The target is a spore coat protein U domain-containing protein from Methylovulum psychrotolerans, and the sequence used may represent just one of its domains. The binder, an 85-residue minibinder, meets it at a site made of strands and adjoining loops, chiefly through the binder's third and fourth helices.

Target sequence: MKLTKHTVLFSALCLGLGISQSLLAGDFDYYQSTKSVPITTTDFSNTTNLGKVTVTCPEAGYLVAAGSAGILLTPKAGDTLGVVQGGISITLDNTAPYAADPNHYNSIVFNVTTHNSAIPSFIQRVDACTAGQTVNYRLVGWHEYAGDGSYAFQPRLVVQFFNNRI

Starting binder sequence: SRMEQVRREASRSAAENPPDDESLAELLVKVYFLAKGKVDIGEAVYAAIETFFEGHGSSKYAPPAHPIISGALRKANERVKELLQ

Predicted structure:
């Protein structure tokens, strides 16, 4: 191989490796559980932690966080209405008690008298970030006026980085 | 049918009241007694919530609905329990 060919190939390889390394080095991370997680809190401002993902942006761009779980809500003892509410959120709150994010949540309104299966729930958020910024994402869950037999099944949180290059 | 009466009561409530937790709680207490012993209470309450927000040009799935439903469920459950004592 000639020096000129090695120089061109090396430059193309470094560009390819740099792009690949940027995409692999912190461009994607996730959390998942195979367990059912009890939702033990009854407050939007004091939620149950379902998982955490920490990512550092290699350059200016955007983070897309996607969270999911199967949500089962159980009636509270003494419930009279047969309808309860709960949900999941992706929050940046890093100090317990963790609050749901009022701009990034999904609520489930549940008729617990006729439904006994988990409902799939999904939430996304997009956040701008700067080079070197570290962001801590939490998937949280809560229920309001539901009982202690309420669960999040197989909670999952995926975070992907996208640069500003179109 | 009783479910038709529930939906009419919810529509009337939406037309006469603001979309707040007190108005919804008052509706849900009425709906409980309309439904008790006649239709599934949970289905009636669920339909009333849905109809109430539709009557305001909104949805029970919209973010502003969450705190209204939360407060209404708490208040209505407490009031029904008091009325049954």
């Amino acid at each position: 191989m000639k020096l000129t060919k090695h120089t061109v190939l090396f430059s193309a390889l470094c560009l390819g490796l740099g792009i690949s390394q940027s995409l692999l080095a912190g461009d994607f991370d996730y959390y998942q559980s195979t367990k059912s997680v009890p939702i033990t809190t009854t407050d939007f401002s004091n939620t149950t932690n379902l998982g955490k993902v920490t990512v550092t942006c290699p350059e200016a761009g955007y983070l897309v966080a996607a969270g999911s779980a199967g949500i089962l809500l159980t009636p509270k003892a003494g419930d009279t209405l047969g309808v309860v509410q709960g949900g999941i959120s992706i929050t940046l709150d890093n100090t317990a008690p963790y609050a749901a994010d009022p701009n990034h949540y999904n609520s489930i309104v549940f008729n617990v008298t006729t439904h006994n299966s988990a409902i799939p729930s999904f939430i996304q958020r997009v956040d701008a970030c700067t080079a070197g910024q570290t962001v801590n994402y939490r998937l949280v869950g809560w229920h309001e006026y539901a009982g202690d037999g309420s669960y999040a099944f197989q909670p999952r949180l995926v975070v992907q980085f996208f640069n500003n290059r179109i | 049918s009783r479910m038709e009466q529930v939906r009419r009561e919810a529509s009337r409530s939406a037309a006469e009241n603001p979309p707040d937790d007190e108005s919804l709680a008052e509706l849900l207490v009425k709906v409980y007694f309309l439904a008790k012993g006649k239709v599934d209470i949970g289905e009636a309450v669920y339909a009333a919530i849905e109809t109430f927000f539709e009557g305001h040009g909104s949805s029970k799935y919209a973010p502003p609905a969450h705190p209204i439903i939360s407060g209404a469920l708490r208040k209505a459950n407490e009031r029904v329990k008091e009325l049954l004592q």

All structures and binding effects described here are computed, not measured in a laboratory. Each round makes one swap in the best design so far, and the swap is carried forward only if it improves the prediction.

## Round 1: Leu73Val

Leu73, in the binder's fourth helix, rests against the target's Val83 and Val84. Swapping it for valine is predicted to destabilize the complex severely, and no reliable binding geometry emerges. The shorter side chain probably cannot reach the strand, and its branching near the backbone suits a helix less well.

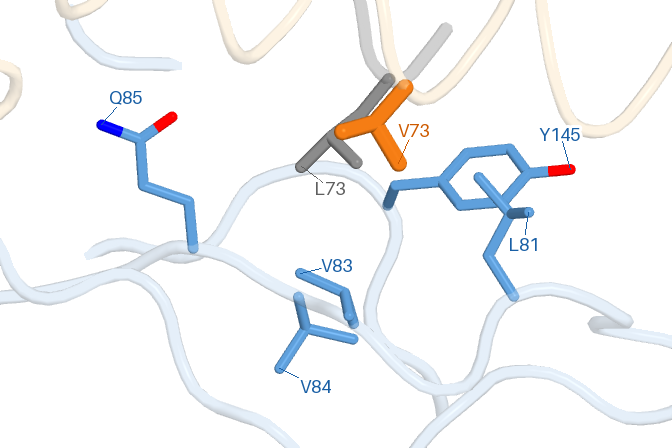
Leu73Val near the target's Val83 and Val84, with the old side chain in gray, the new one in orange and target residues in blue. Each close-up shows one of several predicted models, with close polar atoms joined by dashes; the discussion ignores those that don't recur across predictions.

## Round 2: Val80Trp

Further along that helix, Val80 lies against the target's Thr80. With tryptophan here, the modelled interaction gets much weaker and the binder's placement becomes uncertain. The large indole ring may find no room beside the target loop.

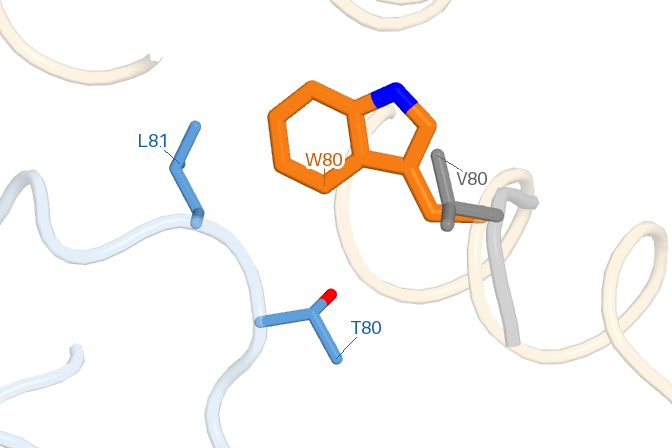
Val80Trp beside the target's Thr80 and Leu81.

## Round 3: Ile49Thr

Ile49, in the binder's third helix, only grazes the target's Val83. The threonine variant comes out far behind in the prediction, with no dependable docking. So faint a contact does not explain the loss; a nonpolar side chain may be needed to support the binder's own helices.

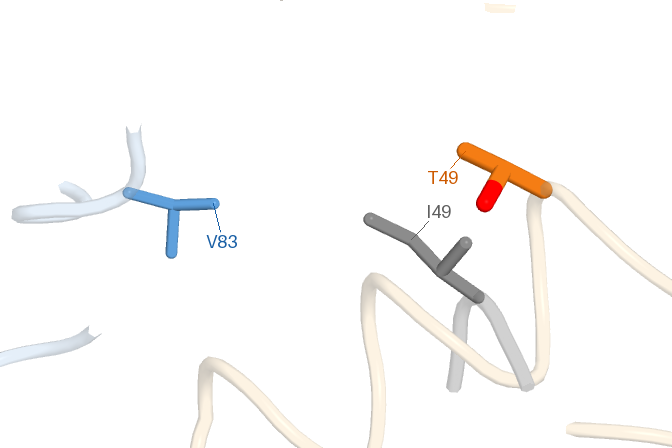
Ile49Thr near the target's Val83.

## Round 4: Leu73Asn

This swap replaces the binder's Leu73, which contacts the target's Val83 and Val84, with asparagine. It is expected to hurt badly, leaving the arrangement of the complex unresolved. Asparagine is close to leucine in size, but its amide would likely lack hydrogen-bond partners against valine side chains.

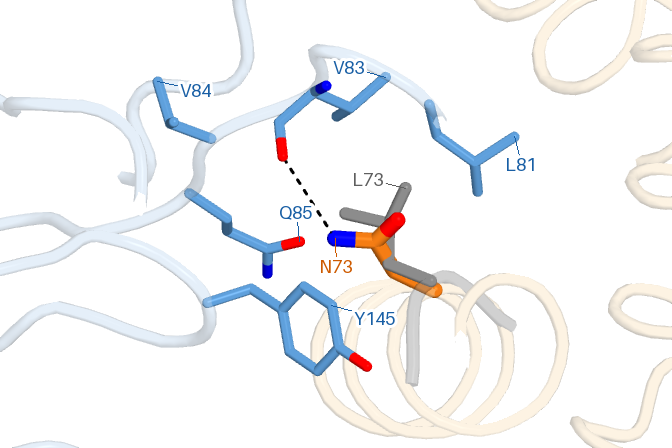
Leu73Asn facing the target's Val83 and Val84.

## Round 5: Ile41Phe

The binder's Ile41 leans on the target's Leu81 from the third helix. Phenylalanine makes the modelled interaction far weaker, and the binder finds no convincing position. The side chain is still hydrophobic, so the ring's bulk and shape are the likely difficulty.

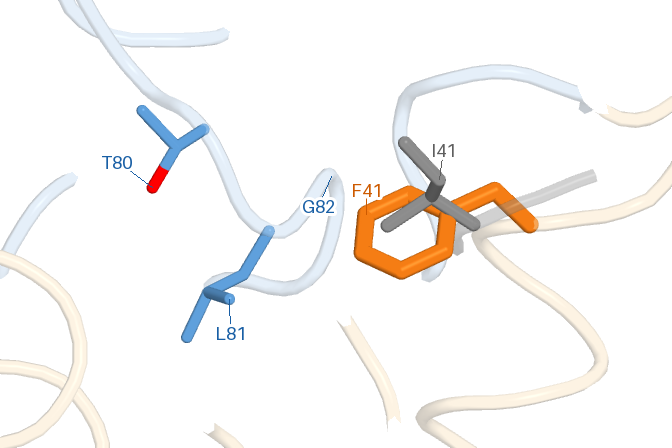
Ile41Phe laid onto the earlier design's pose, near the target's Thr80, Leu81 and Gly82.

## Round 6: Leu73Phe

Here phenylalanine takes the place of the binder's Leu73 against the target's Val83 and Val84. The swap is predicted to destabilize the complex greatly, again without a trustworthy docking. Shorter, polar and larger replacements have all fallen behind, suggesting a nonpolar space closely matched to leucine.

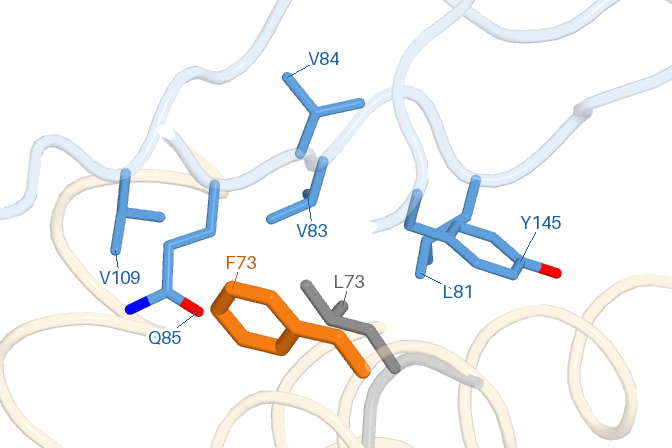
Leu73Phe among the target's Leu81, Val83, Val84 and Tyr145.

## Round 7: Asn77Phe

Asn77, in the binder's fourth helix, hydrogen-bonds to the target's Thr80, including its backbone, and touches Leu81. Phenylalanine comes out far behind in the prediction, and no bound arrangement can be trusted. The ring cannot make those hydrogen bonds and may also crowd the loop.

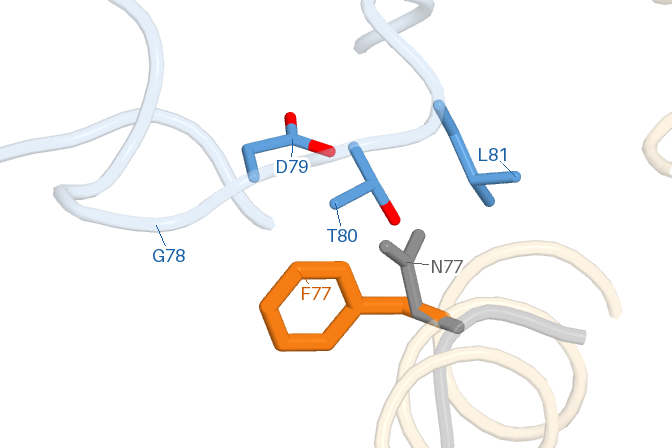
Asn77Phe at the target loop from Gly78 to Leu81.

## Round 8: Glu43Asp

Glu43, in the binder's third helix, sits against the target's Thr114. Shortening it to aspartate is expected to help, and the swap is kept. Asp43 hydrogen-bonds to the target's Asn111, and the binder's Tyr46 gains contact with Phe110, although binder His66 loosens its hold on Gln85 and Ser107. The shorter side chain may place the same charge better among these polar neighbours.

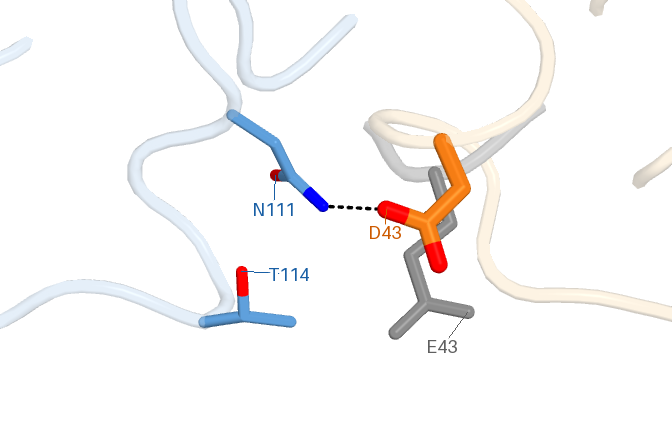
Glu43Asp near the target's Asn111 and Thr114.

## Round 9: Lys60Ile

Lys60 lies in a binder loop and has no lasting contact with the target. With isoleucine, the modelled interaction gets stronger, and this becomes the best design so far. Ile60 makes no consistent contact either, though the binder's His66 hydrogen-bonds to the target's Gln85 and binder Val80 meets target Thr80. The contacts offer no direct explanation; isoleucine may steady the loop.

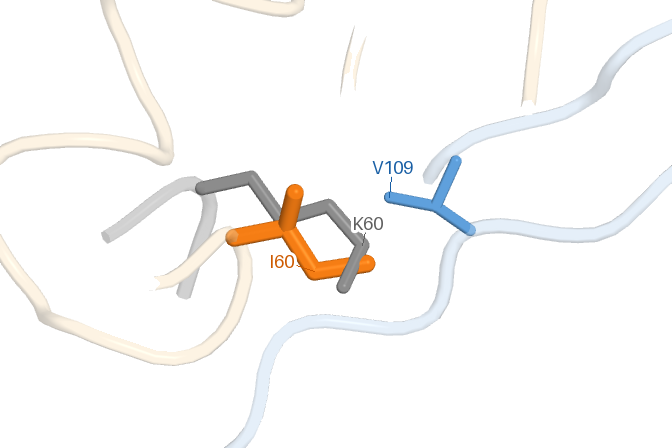
Lys60Ile with the target's Val109.

## Round 10: His66Arg

His66, in the binder's fourth helix, hydrogen-bonds to the target's Gln85 and Ser107 and touches Tyr105, Trp142 and Glu144. Arginine is predicted to stabilize the complex and is carried forward.

Arg66 retains a backbone hydrogen bond to Gln85, lies against Phe44 and Ile108, and forms a salt bridge with Glu144. The binder's Ile60 now reaches the target's Phe110, while hydrogen bonds from binder Ser70 to Glu144 and binder Asn77 to Tyr145 disappear. Arginine probably suits this spot because it can both pair with the acid and cover the neighbouring nonpolar surface.

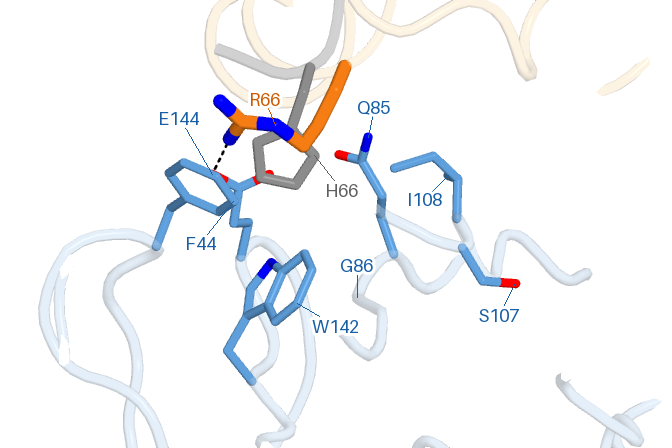
His66Arg among the target's Phe44, Gln85, Ile108 and Glu144.

## Round 11: Ile41Val

Valine trims a carbon from the binder's Ile41, which touches the target's Leu81. The variant comes out behind in the prediction. Val41 still reaches Leu81, and binder Tyr32 joins it, but binder Ile49 and Ile60 lose the target's Phe110, and binder Tyr46 loses Val112. Together with the phenylalanine result, this suggests that isoleucine's size helps seat the helix.

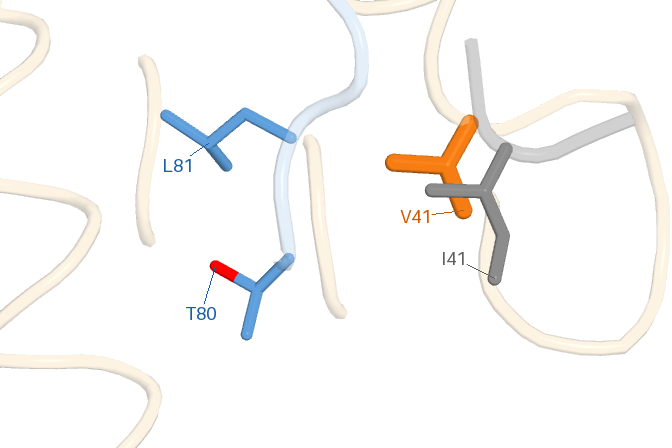
Ile41Val beside the target's Thr80 and Leu81.

## Round 12: Ile49Asp

In the best design so far, the binder's Ile49 rests on the target's Phe110. Aspartate is expected to hurt greatly, and the model yields no credible docking. Burying a charge against an aromatic ring is probably costly, and, like the threonine result, this points to a need for hydrophobic bulk.

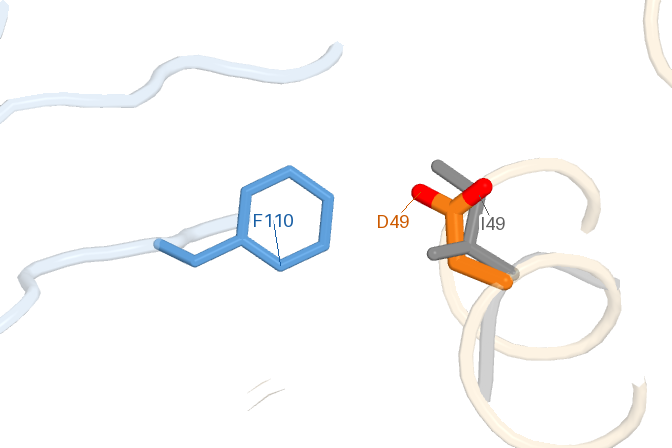
Ile49Asp laid onto the earlier design's pose, next to the target's Phe110.

## Round 13: Tyr61His

Tyr61, in a binder loop, just brushes the target's Ile108 and Phe110. The modelled interaction gets weaker with histidine. His61 only skims the target's Ser107, and the contacts with Phe110 and Val112 lost in round 11 vanish here too. Tyrosine's larger ring may help hold the binder over this hydrophobic patch.

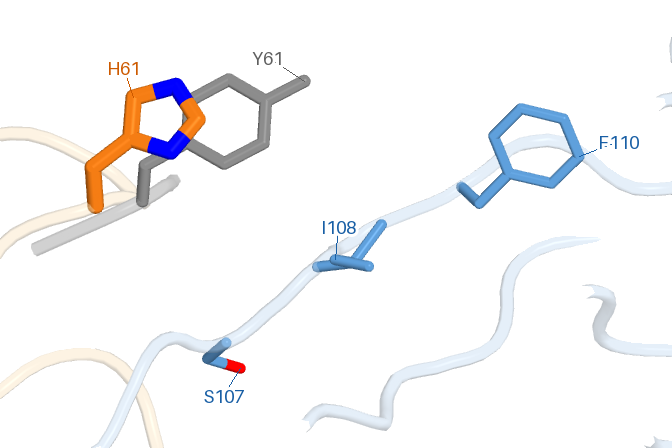
Tyr61His near the target's Ser107, Ile108 and Phe110.

## Round 14: Arg66Lys

The binder's Arg66 contacts the target's Phe44, Gln85 and Ile108 and pairs with Glu144. Lysine is predicted to destabilize the complex. It preserves the salt bridge, touches Trp142 and restores the hydrogen bonds of binder Ser70 and Asn77, but no longer reaches Ile108. Charge alone thus seems insufficient, and arginine's reach and flat guanidinium group may explain its lead over both lysine and histidine.

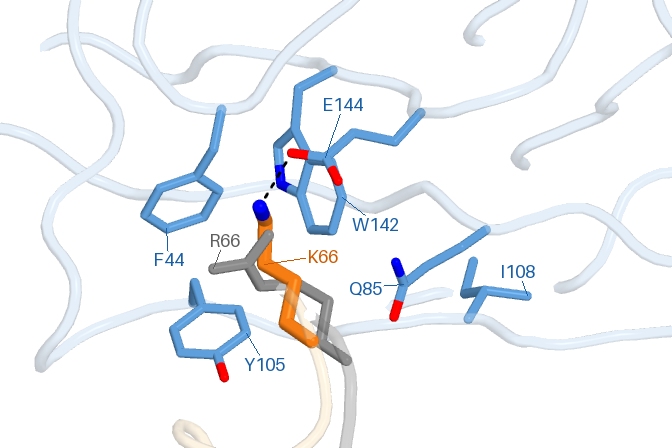
Arg66Lys among the target's Phe44, Ile108, Trp142 and Glu144.

## Round 15: Val45Trp

Val45, in the binder's third helix, nestles against the target's Leu81 and Val83. In the prediction, tryptophan falls far behind. The binder shifts: Trp45 keeps Leu81 but not Val83, binder Ile41 loses Leu81, and binder Tyr46 moves from Phe110 and Val112 to Val109. The bulky ring likely pushes the helix out of place.

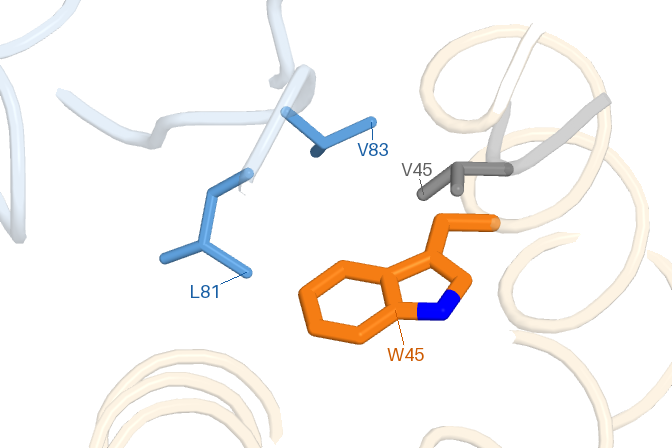
Val45Trp against the target's Leu81 and Val83.

## Round 16: Asp40Asn

Asp40, in the loop before the binder's third helix, touches and hydrogen-bonds to the target's Thr114. Its neutral counterpart, asparagine, is expected to hurt. Asn40 bonds to the target's Asn111 and Thr113 instead, while binder Ile49 and Ile60 leave Phe110 and binder Tyr46 leaves Val112. The new hydrogen bonds apparently do not offset the lost packing, though other swaps produce the same loss, so the role of charge is uncertain.

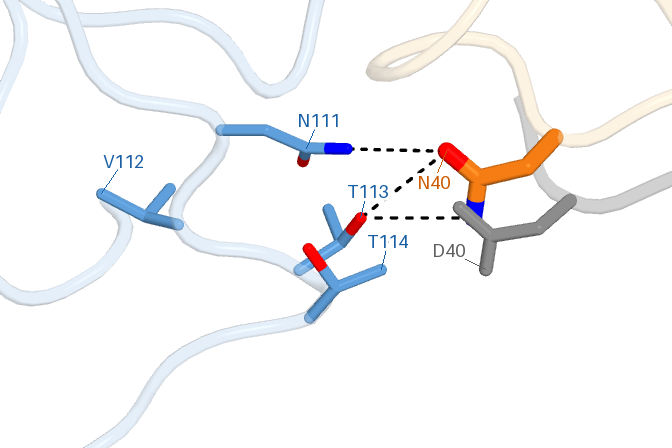
Asp40Asn beside the target's Asn111, Thr113 and Thr114.

## What the target wants from a binder

The best design overall combines Glu43Asp, Lys60Ile and His66Arg. It comes out far ahead of the starting design in the prediction, and its interface is modelled with confidence.

Final binder sequence: SRMEQVRREASRSAAENPPDDESLAELLVKVYFLAKGKVDIGDAVYAAIETFFEGHGSSIYAPPARPIISGALRKANERVKELLQ

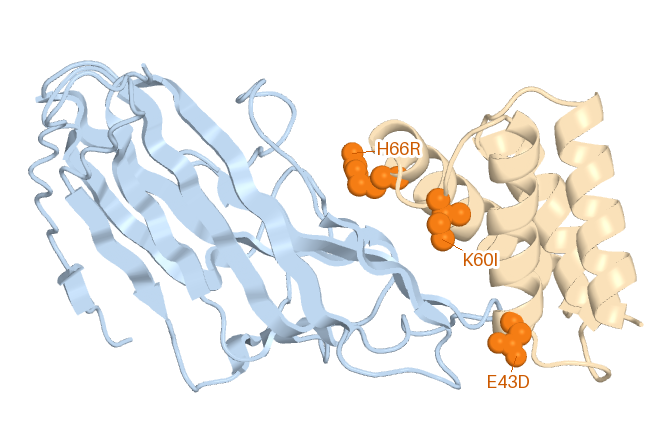
The whole final complex, with the target in pale blue, the binder in pale orange and side chains that differ from the start as orange spheres.

The predictions favor closely fitted aliphatic side chains against the target's Leu81 and Val83, supplied by the binder's Ile41, Val45 and Leu73, with a small Val80 beside the target's Thr80. They also favor covering the target's Phe110 with the binder's Tyr46, Ile49 and Ile60, keeping Tyr61 nearby.

Around these patches, the preferred polar side chains are specific. The binder's Asn77 hydrogen-bonds to the target's backbone at Gly78 and Thr80, and binder Arg66 combines a salt bridge to Glu144 with contact to Phe44 and Ile108. Aspartates are favored at binder positions 40 and 43, where in the final model they hydrogen-bond to the target's Thr114 and His115, respectively.

The predictions argue against large aromatic rings at binder positions 41, 45, 73, 77 and 80, polar side chains at 49 and 73, shorter ones at 41 and 73, and new hydrogen bonds gained at the expense of packing around the target's Phe110.